# Antibody Fv against RidA: reading an interface side chain by side chain

The surface at stake is a patch on RidA, the enzyme that clears reactive enamine intermediates, here from Rhodobacterales. It combines part of a helix with neighboring loops, and it is rich in acidic residues with some greasy ones between them. The binder is an antibody Fv. Every structure and binding effect below is computed, not measured, so plausible is the most any of it can be.

Target: MITRHIQGKIHHRIVEHGDTVYIGGLVATDKTKDMKGQAQEIFGKLEELLAQAGTSKEKLLQVMIYSAAFDQKDAFNEAWCEWLAPETFPVRAYIGGAELSPGTLVEVVTVASK

Starting binder: VH: QVQLQHSGGGLEQPGGSLRISCAASGFTSSFHATSWVRQAPGKGLQWVSTIIGDGDTTHYADSVRGRFTVSRDTSKNMVYLQMNSLRVEDTALYYCVKRKSIRLFWGQGTLVTVSS VL: DIQMTQSPATLSVSPGETVTLSCRASQSTMLFLAWYRHKAGQAPMILVSGITNRASGAPARFSGSGYGTEFTLTITSLQSEDFAVYYCLQSLQIPWTFGQGTKVEVK

Predicted structure:
Amino acid sequence: MITRHIQGKIHHRIVEHGDTVYIGGLVATDKTKDMKGQAQEIFGKLEELLAQAGTSKEKLLQVMIYSAAFDQKDAFNEAWCEWLAPETFPVRAYIGGAELSPGTLVEVVTVASK
Amino acid sequence: QVQLQHSGGGLEQPGGSLRISCAASGFTSSFHATSWVRQAPGKGLQWVSTIIGDGDTTHYADSVRGRFTVSRDTSKNMVYLQMNSLRVEDTALYYCVKRKSIRLFWGQGTLVTVSS
Amino acid sequence: DIQMTQSPATLSVSPGETVTLSCRASQSTMLFLAWYRHKAGQAPMILVSGITNRASGAPARFSGSGYGTEFTLTITSLQSEDFAVYYCLQSLQIPWTFGQGTKVEVK
Repeated sequence: MITRHIQGKIHHRIVEHGDTVYIGGLVATDKTKDMKGQAQEIFGKLEELLAQAGTSKEKLLQVMIYSAAFDQKDAFNEAWCEWLAPETFPVRAYIGGAELSPGTLVEVVTVASK
Repeated sequence: QVQLQHSGGGLEQPGGSLRISCAASGFTSSFHATSWVRQAPGKGLQWVSTIIGDGDTTHYADSVRGRFTVSRDTSKNMVYLQMNSLRVEDTALYYCVKRKSIRLFWGQGTLVTVSS
Repeated sequence: DIQMTQSPATLSVSPGETVTLSCRASQSTMLFLAWYRHKAGQAPMILVSGITNRASGAPARFSGSGYGTEFTLTITSLQSEDFAVYYCLQSLQIPWTFGQGTKVEVK
């Protein structure tokens, strides 16, 4: 069964299929923040969306990280490690060189389990 | 302020069993993991076991595998360590340590003594 | 396993002095490196977590620094309660591993 939440113009923010939750790309609203600050805002938004889908950050499966600059990976990882615990780290990739909208340093696409 | 309360402990003979427990107050949810860490007399700290909150995944040091079982009761916010087939070398002060991201919270410890 | 090596093993100092303790990991711990003060018969007192973040309740005289695999704890103006054993701990990988400790003792 597929359930869809939070309809946008050309996508839904959340799509559920069975026990699997797909969350669309998230970016920070405040473009004045540095990489760590934008990541922290994204993680806050992600926690809210996970809760709406009946799950939590402890059930992350896969996180794809599209970054404007690979050399800011350590700053992103700082926010990451302050947010998650090693015992429940998902699979992930940090991809630099992404052309993102002006001011956006990073965009995160997520799959989680219920 | 987080407070971890230990219970159980005491004196037992080799081959015997004890159960020790750890309860949290101050933070009522959202610990990622709970570990048991022990210190034998005159020794450093040693990791013993970890239970992960989201799926009851458990890990054990080789020295206790098959003899100790870590478990939890989330409704009571309790973590237990069941210690079977006790050996003299299991004599130690046992601490529970709870994780919330990069932060670790330690209990006061409970003494387990194994002697004939 | 990640091996944690502390130095020196023992440090003899006077009250009021500033000291620096070292910890080295065999591979990166990410942010999951902490420093504890341990007095016999008491629970370890967390001083610093995440390499540099002083714990709530830890005195301001404690500071952590480092990156990669090299870490330090600095204690300014030693107090009487600071004569104790200090451990570094990595909690990135199971098994969690501790340094062997640095004993700070009065000169």

Binder residues carry H: or L: for heavy or light chain, numbered sequentially along each chain; residues without a prefix are the target's. At the start, the heavy chain mostly faces E58, E82 and the A85-P86-E87 stretch, while the light chain covers N77, E78, C81, P86 and F89. Each variant is compared with the reference, meaning the best design so far.

## 1. H:H32Q and H:S101G

H:H32, in CDR-H1, hydrogen-bonds to the target's E58 and rests against E58 and A85. H:S101, in CDR-H3, hydrogen-bonds to the backbone of C81, E82 and L84.

When the two replacements are modeled together, the complex is predicted to be stabilized, and this variant becomes the reference. H:Q32 reproduces the histidine's contacts, while H:G101 gives up the serine's hydrogen bonds and only grazes A85. The contacts therefore don't explain the gain.

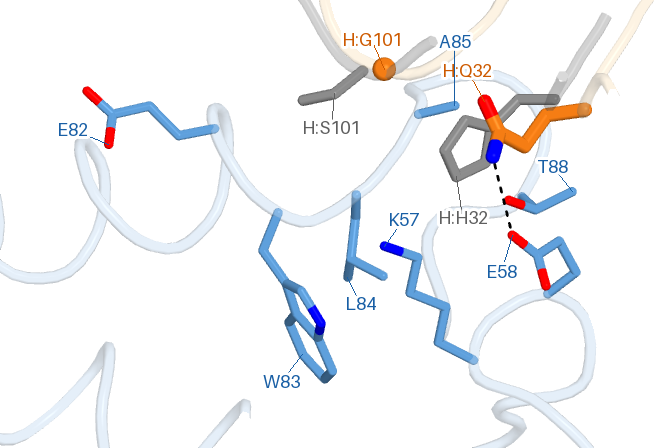
H:H32Q and H:S101G near the target's E58, E82, L84 and A85, with old side chains gray, new ones orange and target residues blue. The close-ups each come from a single predicted structure, whose polar contacts are dashed; some don't hold up in repeat predictions, and the text doesn't count them.

## 2. L:F32L, L:S91R and L:L92I

L:F32, in CDR-L1, sits against the target's C81, P86 and F89. In CDR-L3, L:L92 covers P86, and L:S91 lies at the edge of P86 and E87.

As a variant of the reference, this triple replacement is predicted to be a much weaker binder, so the reference stays. The model no longer settles on a placement, leaving no new contacts to read. Leucine is smaller than phenylalanine and not aromatic, which may cost contact at L:32, but the three edits can't be separated.

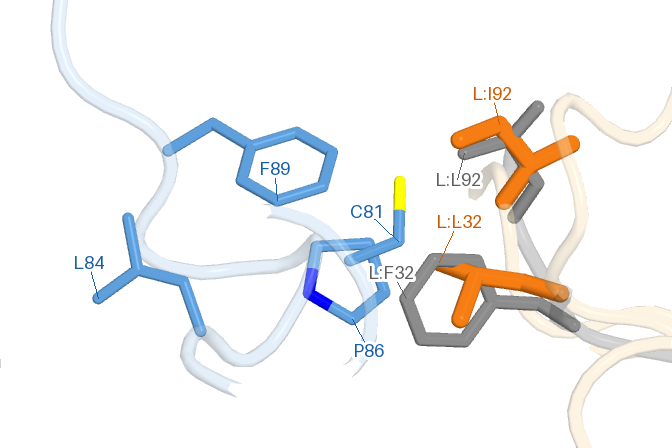
L:F32L and L:L92I near the target's C81, L84, P86 and F89.

## 3. H:R99K, H:I102F and L:L31M

H:R99, in CDR-H3, forms a salt bridge with the target's E87 and also touches A85 and P86. Its loop neighbor H:I102 makes only light contact with C81 and E82. L:L31, in CDR-L1, lies on the same two residues.

If these replacements are introduced together, binding is predicted to improve, and they are carried forward. H:K99 keeps the salt bridge but loses P86. H:F102 now lies firmly on C81 and E82, and its backbone hydrogen-bonds with C81's. L:M31 covers E78 and C81. Nearby, H:S29 gains a hydrogen bond to E58, H:F31 reaches K59 and H:R103 reaches E82. The larger aromatic ring at H:102 probably helps, though no variant here isolates it.

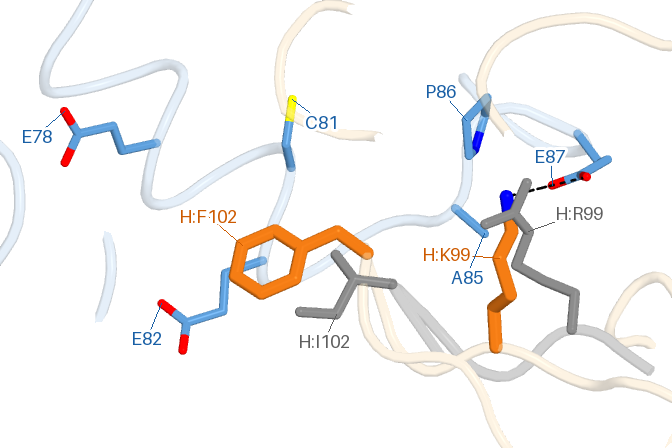
H:R99K and H:I102F near the target's C81, E82, A85, P86 and E87.

## 4. H:G101T, L:F32I and L:L92Y

H:G101 passes close to the target's C81 through A85 without firm contact. L:F32 still sits on C81, P86 and F89, and L:L92 on P86.

When this trio is modeled, the complex is predicted to be strongly destabilized, and the reference is unchanged. The predicted placement is too uncertain to yield contacts. Threonine adds bulk where glycine has none, and isoleucine lacks phenylalanine's ring; either could contribute.

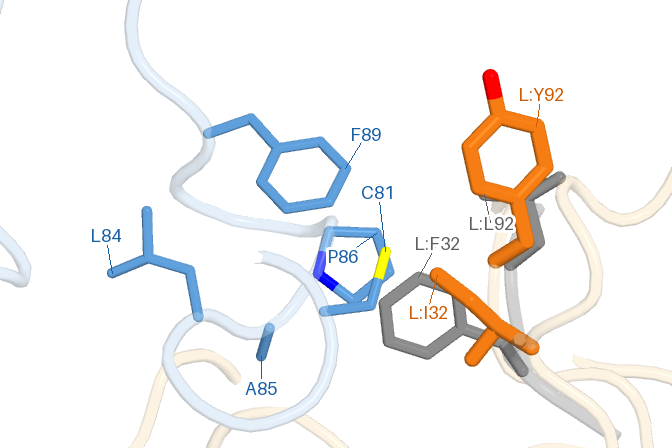
L:F32I and L:L92Y laid onto the reference's pose, near the target's C81, L84, A85, P86 and F89.

## 5. H:F102L and H:R103K

H:F102 covers the target's C81 and E82 and has its backbone hydrogen bond with C81. Next to it, H:R103 lies on E82 and pairs with its charge.

As a variant of the reference, this double replacement is expected to bind far more weakly, and it is dropped. H:L102 keeps E82 but loses both its contact and its hydrogen bond with C81. H:K103 has no lasting contact with the target, even though lysine carries the same positive charge. At the edge, the H:S29 and H:F31 contacts with E58 and K59 vanish too. A shorter reach to E82 is a likely part of the loss.

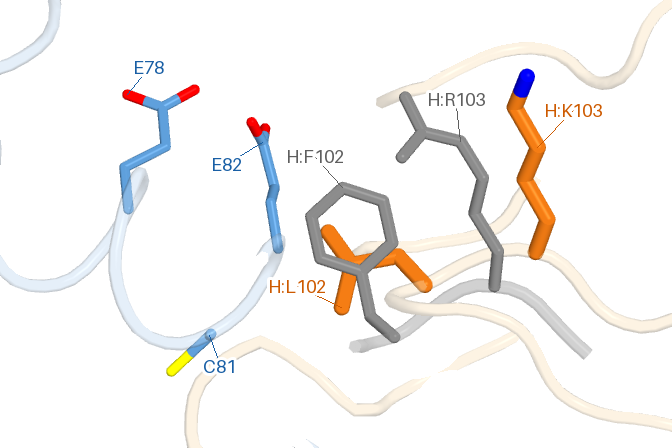
H:F102L and H:R103K near the target's E78, C81 and E82.

## 6. H:Q32Y, H:A33Y and H:K99M

H:Q32 hydrogen-bonds to the target's E58, H:A33 rests on E87, and H:K99 holds its salt bridge with E87 while touching A85.

If all three replacements are introduced, binding is predicted to weaken severely, so the reference stands. No reliable arrangement of the new side chains emerges. Methionine has no charge to offer E87, which is a plausible contributor, but two bulky tyrosines arrive at the same time.

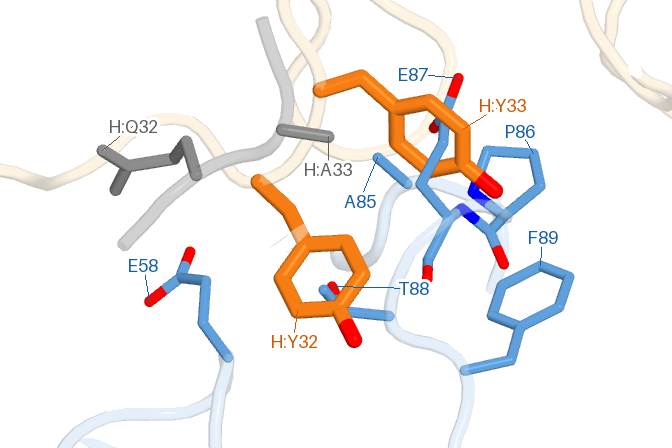
H:Q32Y and H:A33Y laid onto the reference's pose, near the target's E58, A85, P86 and E87.

## 7. H:S29W and H:F31Y

Both positions are in CDR-H1, toward the rim. H:S29 hydrogen-bonds to the target's S56 and E58, and H:F31 lies against K59.

When this pair is modeled, the complex is predicted to be destabilized, clearly though not drastically, and the reference is kept. H:Y31 holds K59 and adds E58, but H:W29 finds no stable partner on the target. The bulky, mostly apolar tryptophan probably fails to replace the serine's hydrogen bonds.

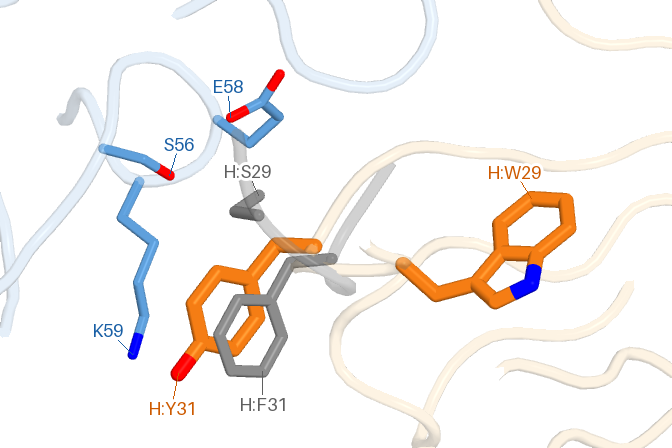
H:S29W and H:F31Y near the target's S56, E58 and K59.

## 8. H:F102L and L:F32Y

H:F102 is again the residue on the target's C81 and E82, with the backbone hydrogen bond to C81. L:F32 touches C81, P86 and F89 from the other chain.

As a variant of the reference, this pair is predicted to be a far weaker binder and is not adopted. No trustworthy contacts can be read for either residue. Tyrosine keeps the ring at L:32 but adds a polar hydroxyl, which may suit this greasy contact poorly; the leucine at H:102 could equally be to blame.

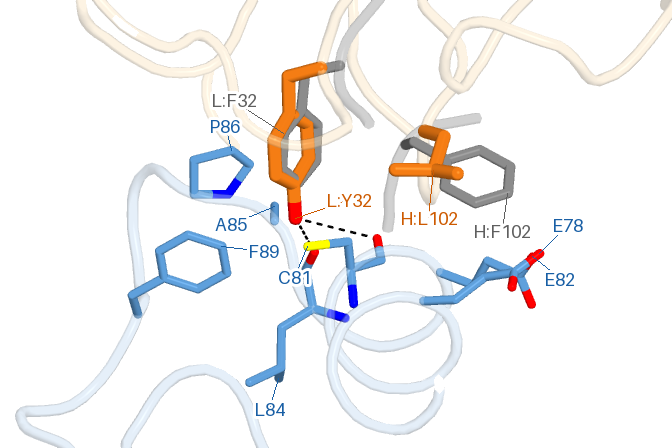
H:F102L and L:F32Y near the target's C81, E82, P86 and F89.

## 9. H:T28H and L:F32T

H:T28 is peripheral, only brushing the target's E47. L:F32 has its usual three partners, C81, P86 and F89.

If both replacements are introduced, binding is expected to drop sharply, and the reference remains. The interface isn't confidently placed. Threonine is small and partly polar, so losing the ring at L:32 is the likelier cause, although H:T28H is never tested alone.

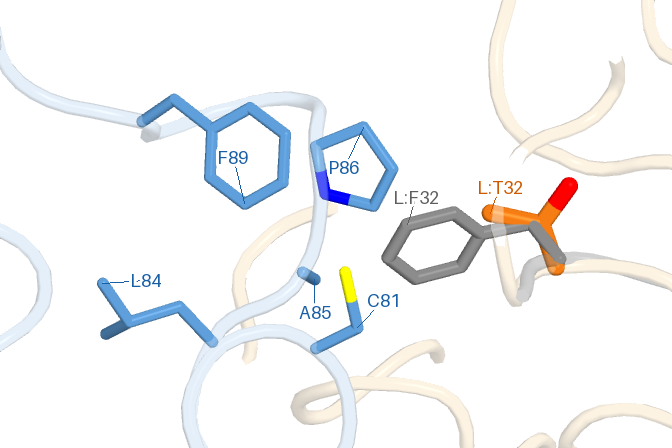
L:F32T laid onto the reference's pose, near the target's C81, P86 and F89.

## 10. H:G101P and L:F32L

H:G101 runs close along the target's C81 to A85 segment, and L:F32 contacts C81, P86 and F89.

When these two are modeled together, the complex is predicted to be heavily destabilized, leaving the reference as it is. Again the model commits to no clear pose. Proline is far more rigid than glycine, which may disturb CDR-H3, but the light-chain edit confounds that reading.

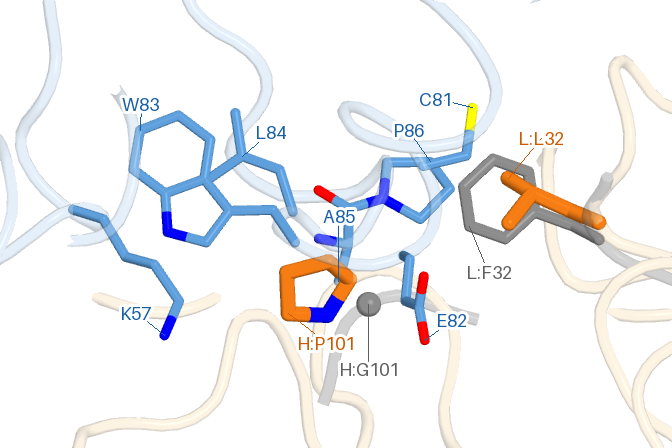
H:G101P and L:F32L laid onto the reference's pose, near the target's C81, E82, L84, A85 and P86.

## 11. H:G53S and H:K99R

H:G53, in CDR-H2, has no steady contact with the target. H:K99 touches A85 and pairs with E87.

As a variant of the reference, this double replacement is predicted to be a stronger binder, and it becomes the new reference. H:R99 keeps the salt bridge and regains P86, while H:S53 only skims E58. H:Q32 now also reaches K57 and L84 and hydrogen-bonds to the backbone of W83. In exchange, H:S29, H:F31 and H:A33 lose contacts with E58, K59 and E87. Arginine's larger side chain plausibly explains the extra reach at H:99.

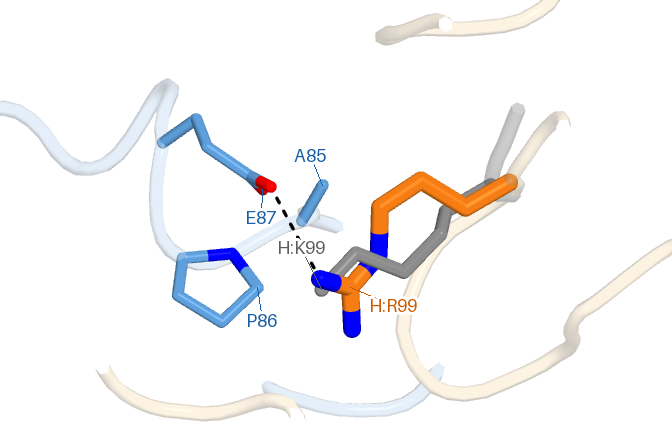
H:K99R near the target's A85, P86 and E87.

## 12. H:G101S and H:R103Y

H:G101 lies close to the target's C81 to P86 stretch, with no firm contact. H:R103 touches E82 and forms a salt bridge with it.

If the pair is introduced, binding is predicted to weaken greatly, so neither edit is kept. H:S101 does gain hydrogen bonds to the backbone of C81 and E82, but H:Y103 barely meets E82, and H:Q32 loses its contacts with K57 and E58. Tyrosine has no positive charge to pair with E82, a probable cost that the added hydrogen bonds don't offset.

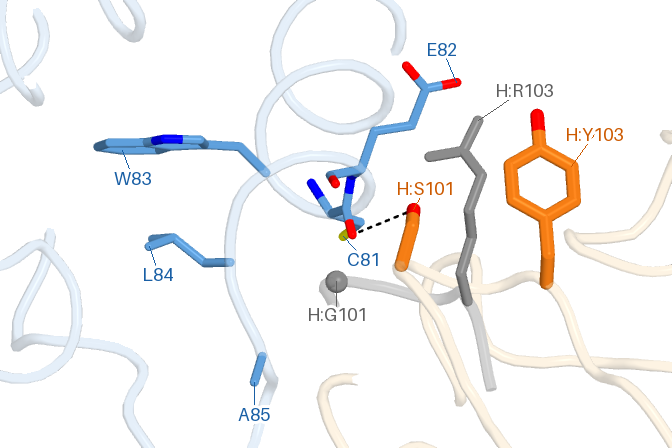
H:G101S and H:R103Y near the target's C81, E82, W83, L84 and A85.

## 13. H:F102Y and L:F32L

H:F102 covers the target's C81 and E82, and L:F32 covers C81, P86 and F89.

When this combination is modeled, the complex is predicted to be much less stable, and the reference holds. H:Y102 preserves every listed contact, including the backbone hydrogen bond. L:L32 loses F89, and its neighbor L:L92 comes away from P86. The visible losses are thus on the light chain, where leucine offers less surface, but that doesn't clear the tyrosine.

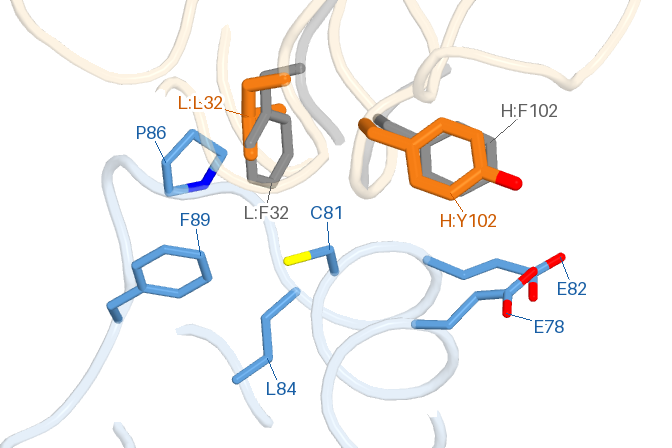
H:F102Y and L:F32L near the target's C81, E82, P86 and F89.

## 14. H:Q32N and H:R99F

H:Q32 touches the target's K57, E58, L84 and A85, and hydrogen-bonds to E58 and to the backbone of W83 and A85. H:R99 lies on A85 and P86 and pairs with E87.

As a variant of the reference, this pair is predicted to bind far less well and is set aside. H:N32 keeps E58, L84 and A85 but loses K57 and W83. H:F99 retains only A85. Phenylalanine can't form a salt bridge with E87, which likely matters, and asparagine's shorter side chain may add to the loss.

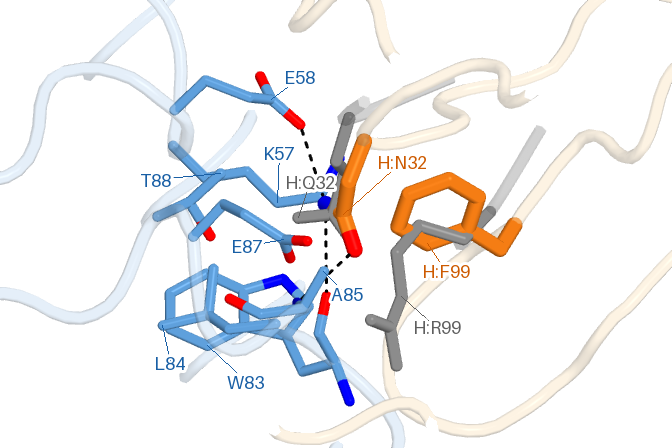
H:Q32N and H:R99F near the target's K57, E58, W83, A85 and E87.

## 15. H:R99N, H:R103T and L:S91D

The two arginines form salt bridges with the target's E87 and E82 respectively. L:S91 merely skirts P86.

If these three replacements are introduced, binding is predicted to weaken dramatically, and the reference is retained. H:N99 only skims A85 and E87, H:T103 has no steady contact, and L:D91 stays at the edge of P86. Both salt bridges are gone, the most likely reason for the drop, though their shares can't be divided.

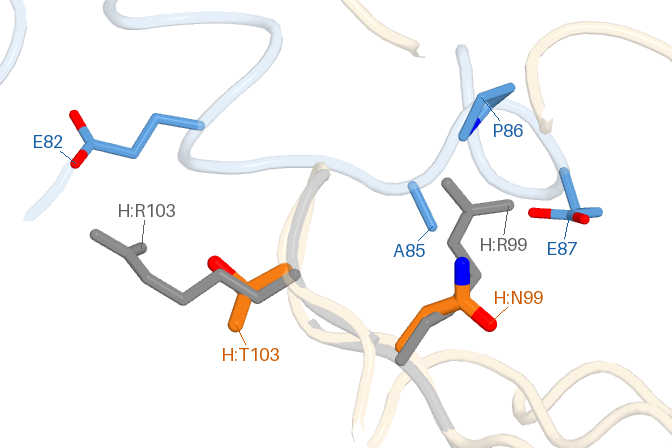
H:R99N and H:R103T near the target's E82, A85, P86 and E87.

## 16. H:I52L, H:D54L and H:R99D

In CDR-H2, H:I52 rests on the target's E87 and H:D54 on E58. H:R99 makes its salt bridge with E87.

When the three are modeled together, the complex is predicted to be severely destabilized, and the reference is not replaced. Both leucines keep their predecessors' contacts. H:D99, however, places a negative charge close to the negative E87, and repulsion there is the most plausible reason.

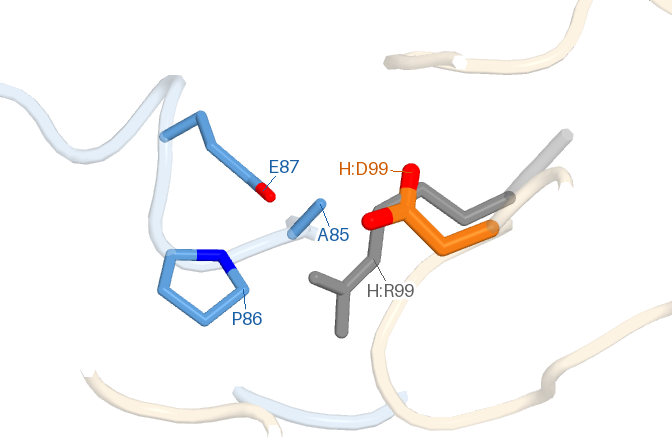
H:R99D near the target's A85, P86 and E87.

## The best design

The best design is the variant from trial 11, predicted to bind far more strongly than the start. It differs from the start by H:H32Q, H:G53S, H:S101G, H:I102F and L:L31M; H:99 is arginine again, after a spell as lysine.

Final binder: VH: QVQLQHSGGGLEQPGGSLRISCAASGFTSSFQATSWVRQAPGKGLQWVSTIISDGDTTHYADSVRGRFTVSRDTSKNMVYLQMNSLRVEDTALYYCVKRKGFRLFWGQGTLVTVSS VL: DIQMTQSPATLSVSPGETVTLSCRASQSTMMFLAWYRHKAGQAPMILVSGITNRASGAPARFSGSGYGTEFTLTITSLQSEDFAVYYCLQSLQIPWTFGQGTKVEVK

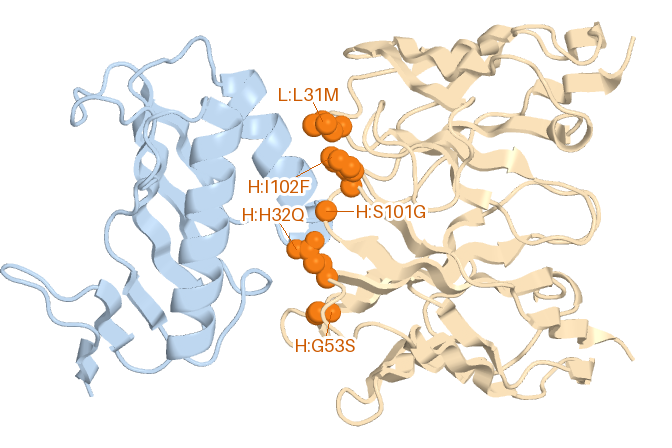
The whole final complex, with the target pale blue, the binder pale orange and the side chains that differ from the start as orange spheres.

## What this target wants from a binder

The predictions favor positive charge opposite the acidic residues. At H:99, facing E87, arginine and lysine both appear in favored designs, while methionine, phenylalanine, asparagine and aspartate appear only in much weaker ones. At H:103, facing E82, arginine is the only residue that holds up; even lysine comes with a large loss, though always alongside another edit.

They also favor aromatic rings against the greasy spots. Phenylalanine at L:32, on C81, P86 and F89, outlasts leucine, isoleucine, tyrosine and threonine, although none was tried alone. Phenylalanine at H:102, on C81 and E82, looks better than leucine, with tyrosine unresolved. Leucine at L:92, on P86, and methionine at L:31, on E78 and C81, belong to the best design, but their own contributions aren't isolated.

Glutamine at H:32 suits the polar stretch around E58, W83 and A85; asparagine and tyrosine there occur only in weaker variants. Glycine at H:101 is the safe choice, since threonine, proline and serine all accompany large losses, despite the serine's extra hydrogen bonds. What to avoid, then, is negative or neutral side chains facing E87, losing the arginine facing E82, shrinking the ring at L:32, and adding bulk at H:101.